The target was the LPS-assembly lipoprotein LptE from Pasteurellaceae.

Target sequence: MIKSIKTLLLVATVATLSACGWHFKNNEVLPQELRTLMFESADEHSDISRTLRQQLQLNDVTLVKRQENIAKLRLVNASTSSKVVSVFKQAREAEKLLSLTVQAIIDVPNKGAYPLEVSVHRTFFDDSRAALAKSAEQEMIMRDMYQQASRQLIIKMAGLHKELNQQK

Starting minibinder sequence: LKEKLKRIYKRYVRSNLYIMDQFNASEEKLEEFLEVMKKLRRDVIEIVIEVEEDPDADEDEVIERVLRIIEENSKDVIKFFKKLQ

Predicted complex (target, then binder):
């Protein structure tokens, strides 16, 4: 009864705001120049490198080795940070904000270099009494953050249509 | 009850951070968002402490209080996101 209409309205409002990102990502088409890429990473074995490769392939990008006149996506940096945003002293819990910033550059033959940057953020409650379970939760959150950062990079790549056309 | 209140709070915060990701907001804008959320965090913490100290707390009343706090905060959050557009 108390949870009825007000709860549904609040959840619907928040869910509506969240849904906009999903729709735009799925409908964007990559510029022709970016559908075949060389991929370079400062750390080829990093989770962000593996995740970005997987997301590129899911978006029908063909990854090639060294070839002439093919665009190159360079993953320059991926940094993580954490920050305490609240503390529950009696419960020995802290709310932490996790942040991931990923920087990349696309080199397009005869058109130039186009820098890309994305940031993603998540919170979780850290509880010292359940350190092992919370470590596993943080790993799952980090995997979600890598996936979201990769999706946002691809959206930014798709948005390069205007800039690539300007270089003519 | 405590865990239910935390879950409600976490889903609200997570949904708004997901929106922040879409804007690719700067560190300055992220700090503004955290400031918009500051009163909400404090008020929810106080209610969680209250619930821990009173095992006979009315669950429906406590949840309604948290939802009202979220509703008021959502007005400020919507204004913040409109500025980012």
């Amino acid at each position: 009864m108390i949870k009825s209409i007000k709860t549904l309205l609040l959840v619907a409002t928040v869910a509506t705001l969240s849904a906009c990102g999903w729709h735009f990502k799925n409908n964007e088409v990559l510029p022709q120049e970016l559908r075949t890429l060389m991929f370079e990473s400062a750390d080829e074995h990093s989770d962000i490198s593996r995740t970005l490769r997987q997301q590129l392939q899911l978006n029908d990008v063909t990854l090639v080795k060294r070839q002439e006149n093919i665009a190159k996506l360079r993953l320059v940096n991926a940094s993580t940070s954490s920050k305490v945003v609240s503390v529950f002293k009696q419960a020995r819990e802290a709310e932490k904000l996790l942040s991931l910033t990923v920087q990349a550059i696309i080199d397009v033959p005869n058109k130039g270099a186009y820098p890309l940057e994305v940031s993603v953020h998540r919170t979780f409650f850290d509880d010292s009494r359940a350190a092992l379970a919370k470590s596993a939760e943080q790993e799952m959150i980090m995997r979600d953050m890598y996936q979201q950062a990769s999706r946002q990079l691809i959206i930014k790549m798709a948005g390069l249509h205007k800039e690539l056309n300007q270089q003519k | 009850l405590k865990e239910k209140l935390k879950r409600i709070y976490k889903r609200y915060v997570r949904s708004n951070l997901y929106i922040m990701d879409q804007f690719n907001a700067s560190e300055e804008k992220l700090e503004e968002f955290l400031e918009v959320m500051k009163k909400l965090r404090r008020d929810v913490i106080e209610i969680v402490i209250e619930v821990e100290e009173d095992p006979d707390a009315d669950e429906d009343e406590v949840i309604e209080r948290v939802l009202r706090i979220i509703e008021e905060n959502s007005k400020d959050v919507i204004k913040f996101f409109k500025k980012l557009q």

All structures and effects on binding were predicted computationally, and none was measured.

Round 1 tested Glu52Asp in helix 2 of the binder, where the glutamate only grazed target Gln90 and Ala91. Predicted binding was unchanged, and the starting design remained the baseline. The shorter aspartate formed a salt bridge with target Lys89 in a shifted pose. Exposed charge pairs compete with water, which may explain why this one brought no clear gain.

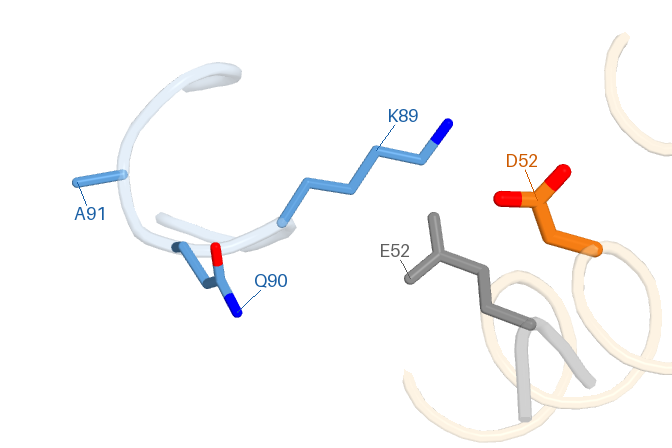
Glu52Asp, with the old side chain in gray, the new one in orange, and target Lys89, Gln90 and Ala91 in blue. Here and below, any dashes link polar atoms that lie close in one sampled model; only those that persist from model to model count as bonds in the text.

In round 2, Ser74Ala removed a hydroxyl from a helix 3 residue that made slight contact with target Leu10. The variant scored level with the baseline and was not kept. Alanine had no consistent partner on the target, suggesting that the serine contact had contributed little.

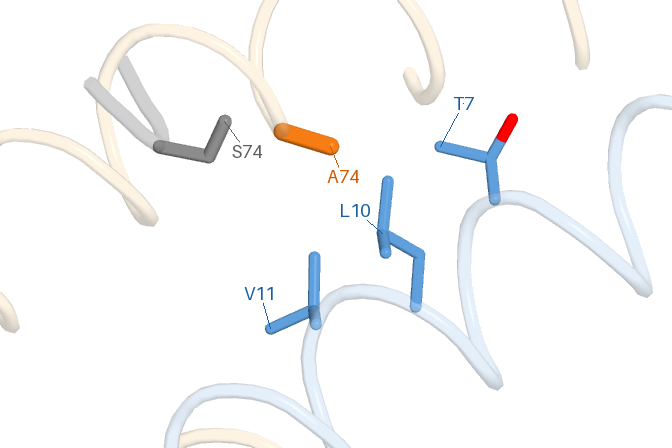
Ser74Ala, shown with target Thr7, Leu10 and Val11.

Round 3 combined Gln22His+Leu67Ile. Binder Gln22, in helix 1, had brushed target Gln148 and Gln152, while Leu67, in helix 3, just reached target Thr7. The pair was expected neither to help nor to hurt and was set aside. The binder settled differently, with His22 lightly touching target Asn26 and Gln152 and Ile67 resting against target Leu10, apparently an exchange of one set of peripheral contacts for another.

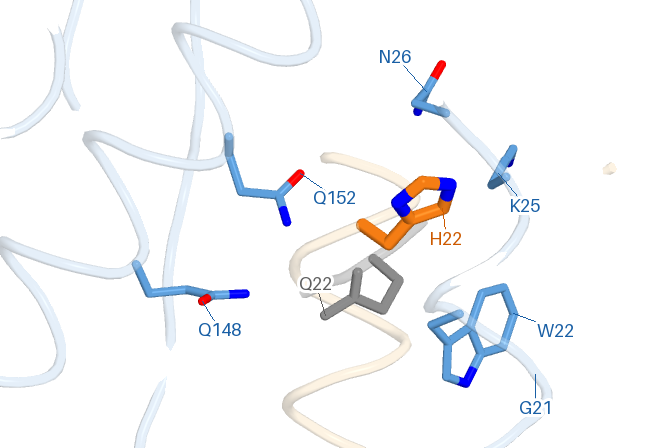
Gln22His, shown with target residues including Asn26, Gln148 and Gln152.

Round 4 introduced Ile63Gln in helix 3, where the isoleucine lay against target Lys3. Predicted binding stayed about the same, and the baseline was retained. Glutamine kept only a marginal contact with that lysine, while binder Gln85 met target Trp22. These changes were probably either minor or mutually offsetting.

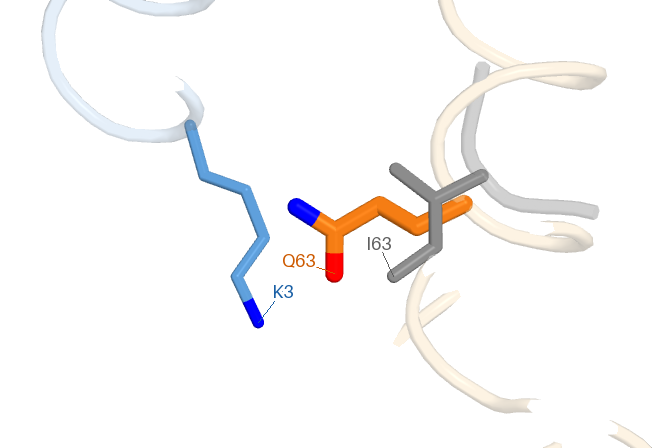
Ile63Gln beside target Lys3.

In round 5, Asp21Arg reversed a charge in helix 1. The aspartate had contacted target Val120 and Gln148, hydrogen-bonded to the backbone of target His121 and formed a salt bridge with target Arg122. Predicted binding was greatly reduced, and the mutation was rejected. No reliable complex was obtained, so the new contacts were unknown. The likely cause was the loss of a compact acid that served both the backbone and the positive charge of the target, compounded by placing one arginine beside another.

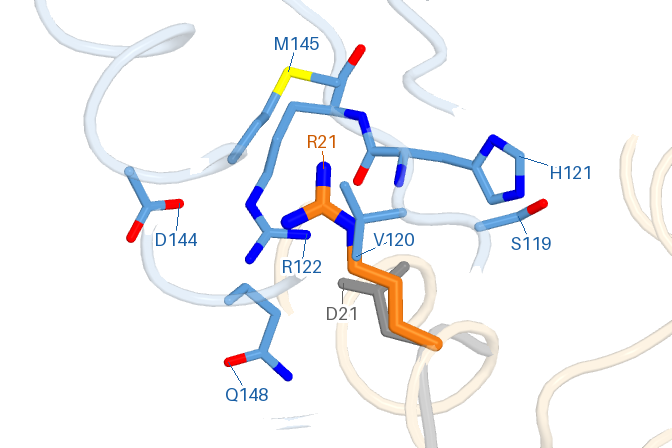
Asp21Arg overlaid on the baseline pose, with target residues including Val120, His121, Arg122 and Gln148.

Round 6 examined Ile45Pro in helix 2, where the isoleucine sat against target Phe88. The variant scored below the baseline and was dropped. It could not be placed on the target with confidence. Proline lacks the backbone amide hydrogen that a helix needs, so it may have distorted helix 2 as well as removing a hydrophobic partner for the aromatic ring.

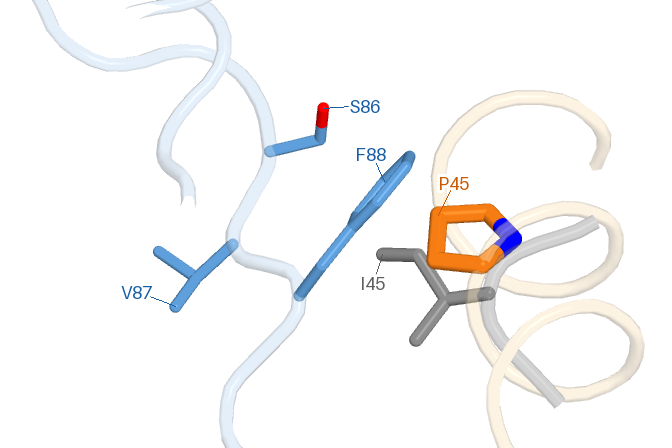
Ile45Pro, shown with target Ser86, Val87 and Phe88.

Round 7 tested Arg14Asn in helix 1, where the binder's arginine lay close to the like charge of target Arg122. Predicted binding was much stronger, and the variant became the baseline. In an altered pose, Asn14 packed against target Arg122 and hydrogen-bonded to both the backbone and the side chain of target Thr123. Binder Tyr18 and Gln85 gained contacts with target Arg122 and Trp22, respectively, while binder Leu17 and Asn24 lost theirs with target Thr123 and Val118. The gain probably came from relieving charge repulsion with a neutral amide that could also bond to the target strand.

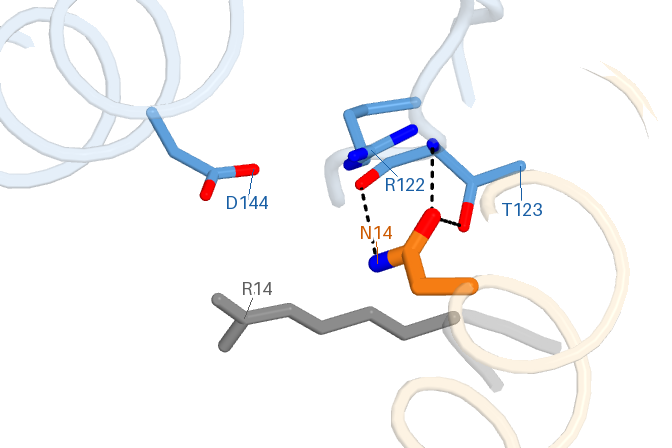
Arg14Asn, shown with target Arg122, Thr123 and Asp144.

In round 8, Ile49Glu placed an acid at a helix 2 position that had no persistent contact with the target. Predicted binding improved, and the mutation was carried forward alongside Arg14Asn. Glu49 lay against target Phe88 and Lys89 and hydrogen-bonded to the lysine's backbone. Binder Leu34 also picked up target Leu97, and binder Arg41 met target Val85. The carboxylate plausibly secured the target loop through a hydrogen bond that isoleucine could not make.

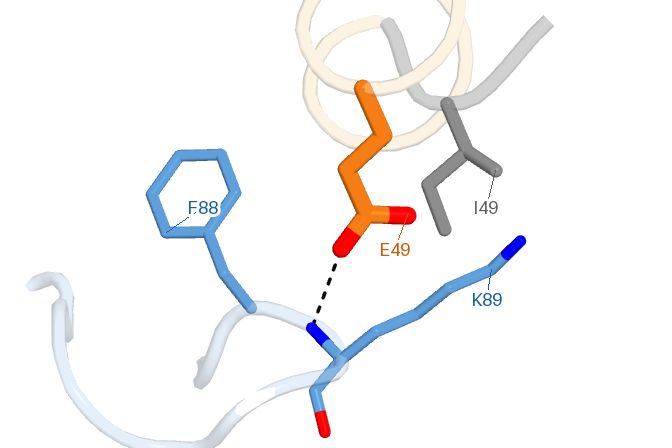
Ile49Glu beside target Phe88 and Lys89.

Round 9 applied Glu52Asp to the updated baseline, in which the glutamate made only glancing contact with target Arg129. There was no appreciable change in predicted binding, so Glu52 was kept. This time the aspartate had no stable target contact. Together with round 1, this suggested that the length of the acid mattered little at this edge of the interface.

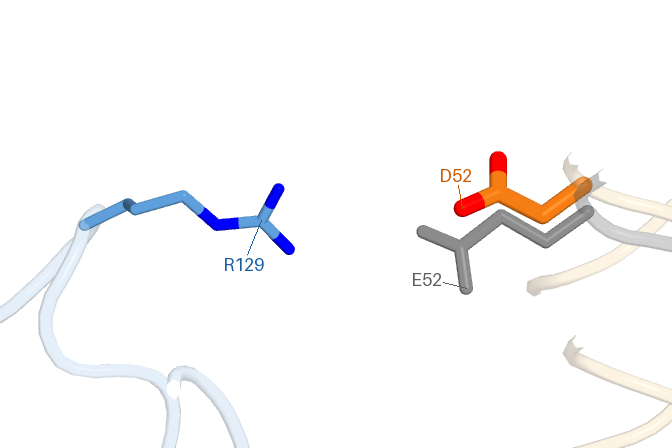
Glu52Asp, shown with target Arg129.

In round 10, Glu49Asp shortened the binder side chain that touched target Phe88 and Lys89 and bonded to the latter's backbone. The variant scored about the same as the baseline, which retained Glu49. Aspartate preserved both interactions with target Lys89 but no longer packed against Phe88. Binder Lys6 met that ring instead, and binder Phe23 and Phe81 reached target Trp22. The backbone hydrogen bond shared by both acids therefore seemed more important than their length.

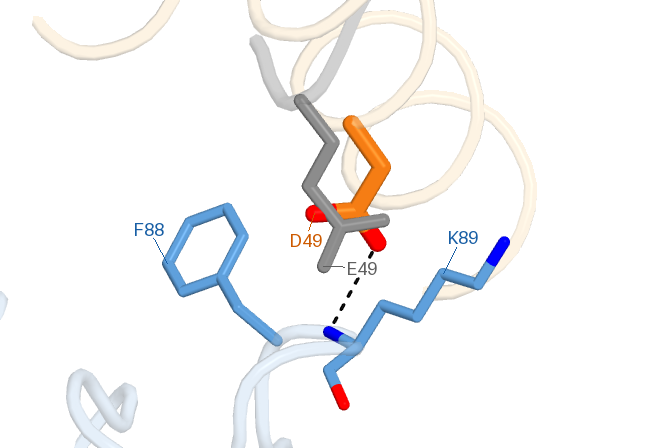
Glu49Asp beside target Phe88 and Lys89.

Round 11 paired Asp21Ala+Arg41Pro. Binder Asp21 had bonded to the target's His121 backbone and Arg122 side chain and touched its Val120 and Gln148, while Arg41, in helix 2, rested on target Val85. The variant was expected to be a far weaker binder and was discarded. Its position on the target was uncertain. Losing the carboxylate and disrupting a helix with proline were both plausible causes, but this round could not separate them.

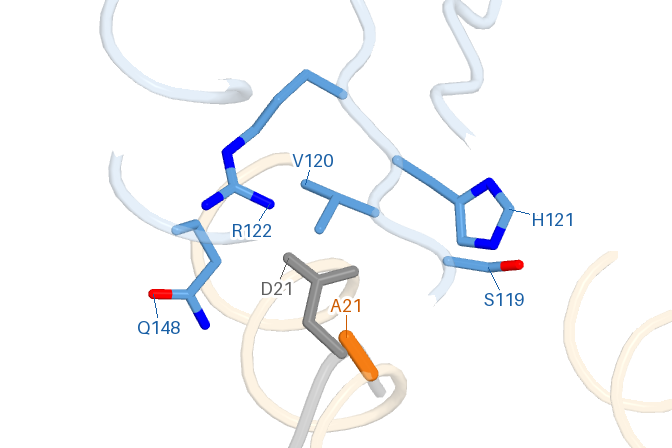
Asp21Ala overlaid on the baseline pose, with target Ser119, Val120, His121, Arg122 and Gln148.

Round 12 introduced Lys10Leu+Met20Phe in helix 1. The lysine had formed a salt bridge with target Glu137, and the methionine had no regular target partner. The variant scored above the baseline and replaced it. Binder Leu10 nestled against target Thr123, Phe124 and Phe125, and binder Phe20 met target His121. The backbone of binder Asp21 gained a hydrogen bond to target Gln152, although the residue lost contact with target Gln148. Binder Asn14 also lost its bond to the side chain of target Thr123, and binder Leu30 parted from target Leu97. Added hydrophobic and aromatic packing along the target strand probably outweighed these losses, but neither mutation was tested alone.

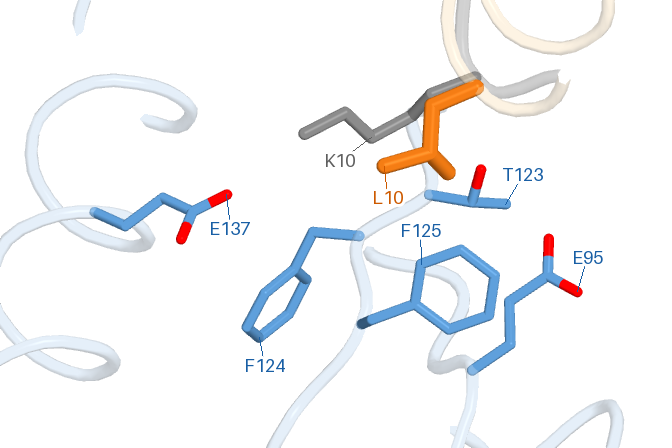
Lys10Leu, shown with target Glu95, Thr123, Phe124, Phe125 and Glu137.

In round 13, Arg41Leu put a hydrophobic residue at the helix 2 position that contacted target Val85. Predicted binding was much weaker, so the arginine stayed. No dependable pose emerged, and the valine contact alone did not explain so large an effect. Arginine's reach, or its charge near target Glu95, may have mattered. Because leucine suits helices, the result also suggested that the proline in round 11 could have done harm simply by replacing arginine.

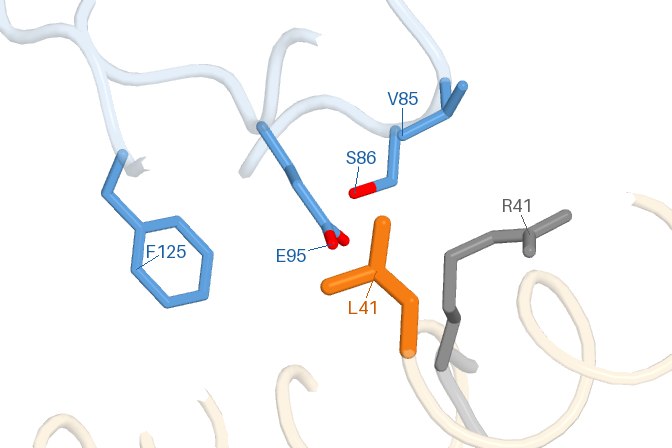
Arg41Leu overlaid on the baseline pose, with target Val85, Ser86, Glu95 and Phe125.

Round 14 tested Ile78Ala at a helix 3 position with no sustained target contact. Predicted binding was essentially unchanged, and the mutation was not adopted. Alanine likewise did not engage the target, which probably explained the tolerance. Binder Asn24 lost its hydrogen bond to the backbone of target Glu117 at no evident cost.

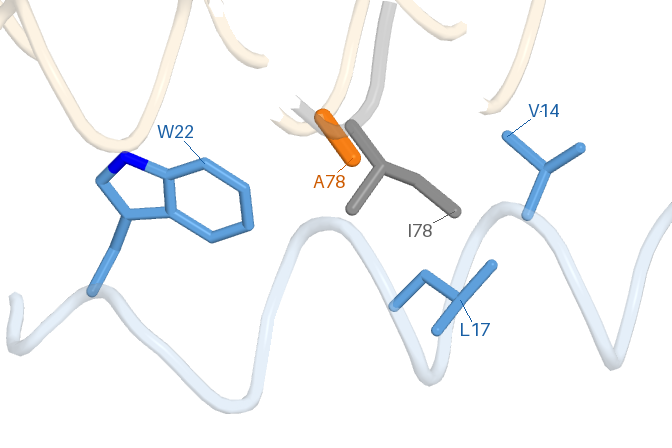
Ile78Ala, shown with target Val14, Leu17 and Trp22.

In round 15, Leu67Val shortened another helix 3 residue that lacked a lasting target contact in the baseline. The two designs scored alike, and leucine was retained. The pose moved, with Val67 skimming target Thr7 and binder Gln85 lying against target Trp22. As in earlier rounds, contacts between helix 3 and the target's N-terminal segment appeared to count for little.

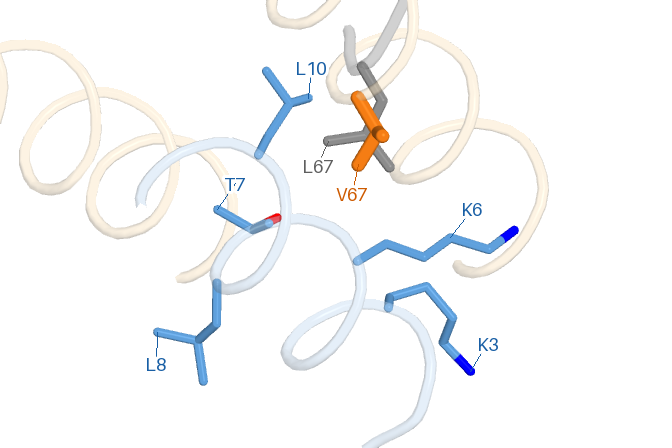
Leu67Val, shown with target Lys3, Lys6, Thr7, Leu8 and Leu10.

Round 16 examined Glu31Trp in helix 2, where the glutamate formed a salt bridge with target Lys83. The mutation was expected to make little difference and was not carried forward. Tryptophan packed against the same lysine. Binder Phe23 and Arg41 gained contacts with target Trp22 and Glu95, respectively, while binder Lys2 lost its salt bridge with target Glu93. The new packing may have roughly compensated for the lost charge pairs.

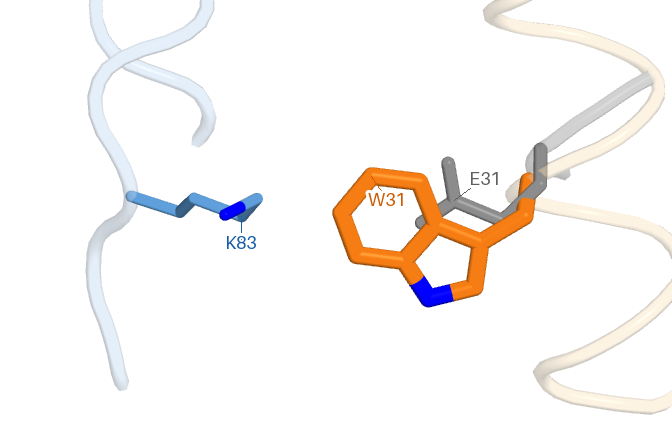
Glu31Trp beside target Lys83.

In round 17, Val48Ile enlarged a helix 2 residue that lay against target Phe88. Predicted binding held steady, and the baseline stood. Isoleucine contacted the same ring in a shifted pose, and binder Arg41 reached target Glu95. Valine seemingly already supplied the useful hydrophobic contact at this position.

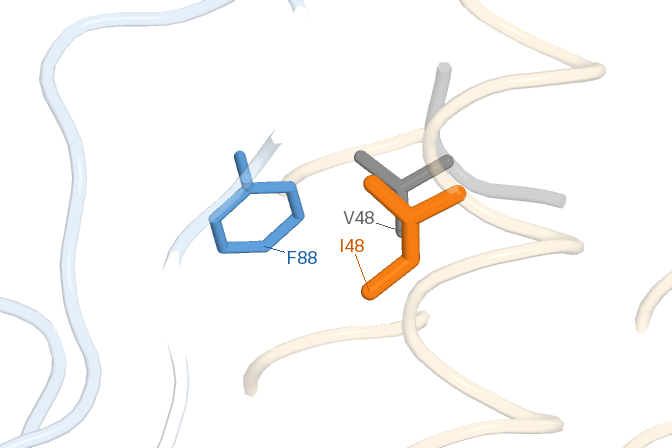
Val48Ile beside target Phe88.

The best design overall was the baseline established in round 12, which carried Lys10Leu+Arg14Asn+Met20Phe+Ile49Glu. Its predicted binding was far stronger than that of the starting design, and its interface was modelled with confidence.

Final sequence: LKEKLKRIYLRYVNSNLYIFDQFNASEEKLEEFLEVMKKLRRDVIEIVEEVEEDPDADEDEVIERVLRIIEENSKDVIKFFKKLQ

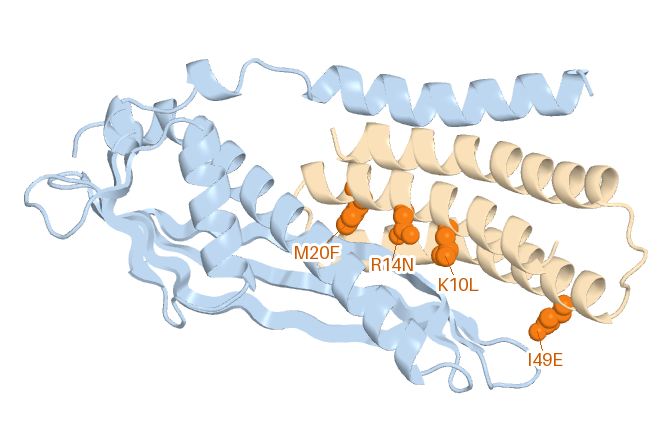
The whole final complex, with the target in pale blue, the binder in pale orange and the side chains that differ from the start as orange spheres.

Overall, the predictions favored a binder whose helix 1 followed the target strand from Glu117 to Phe125. Around target Arg122, they favored a compact acid at binder position 21 and a neutral hydrogen-bonding residue at position 14, each of which also engaged the strand's backbone. Leucine at binder position 10 and phenylalanine at position 20 were favored as a pair, covering target Thr123 to Phe125 and His121, respectively. Binder Lys6, Tyr9, Leu17 and Tyr18 also lined this interface but were never varied.

On helix 2, the predictions favored arginine at position 41, branched hydrophobic residues at positions 45 and 48 against target Phe88, and either glutamate or aspartate at position 49 to bond with the backbone of target Lys89. Binder positions 22, 31 and 52 and the helix 3 sites were indifferent to the mutations tried. The features to avoid, by these predictions, were a positive charge at binder position 14 or 21 next to target Arg122, leucine in place of binder Arg41, and proline within the contacting stretch of helix 2.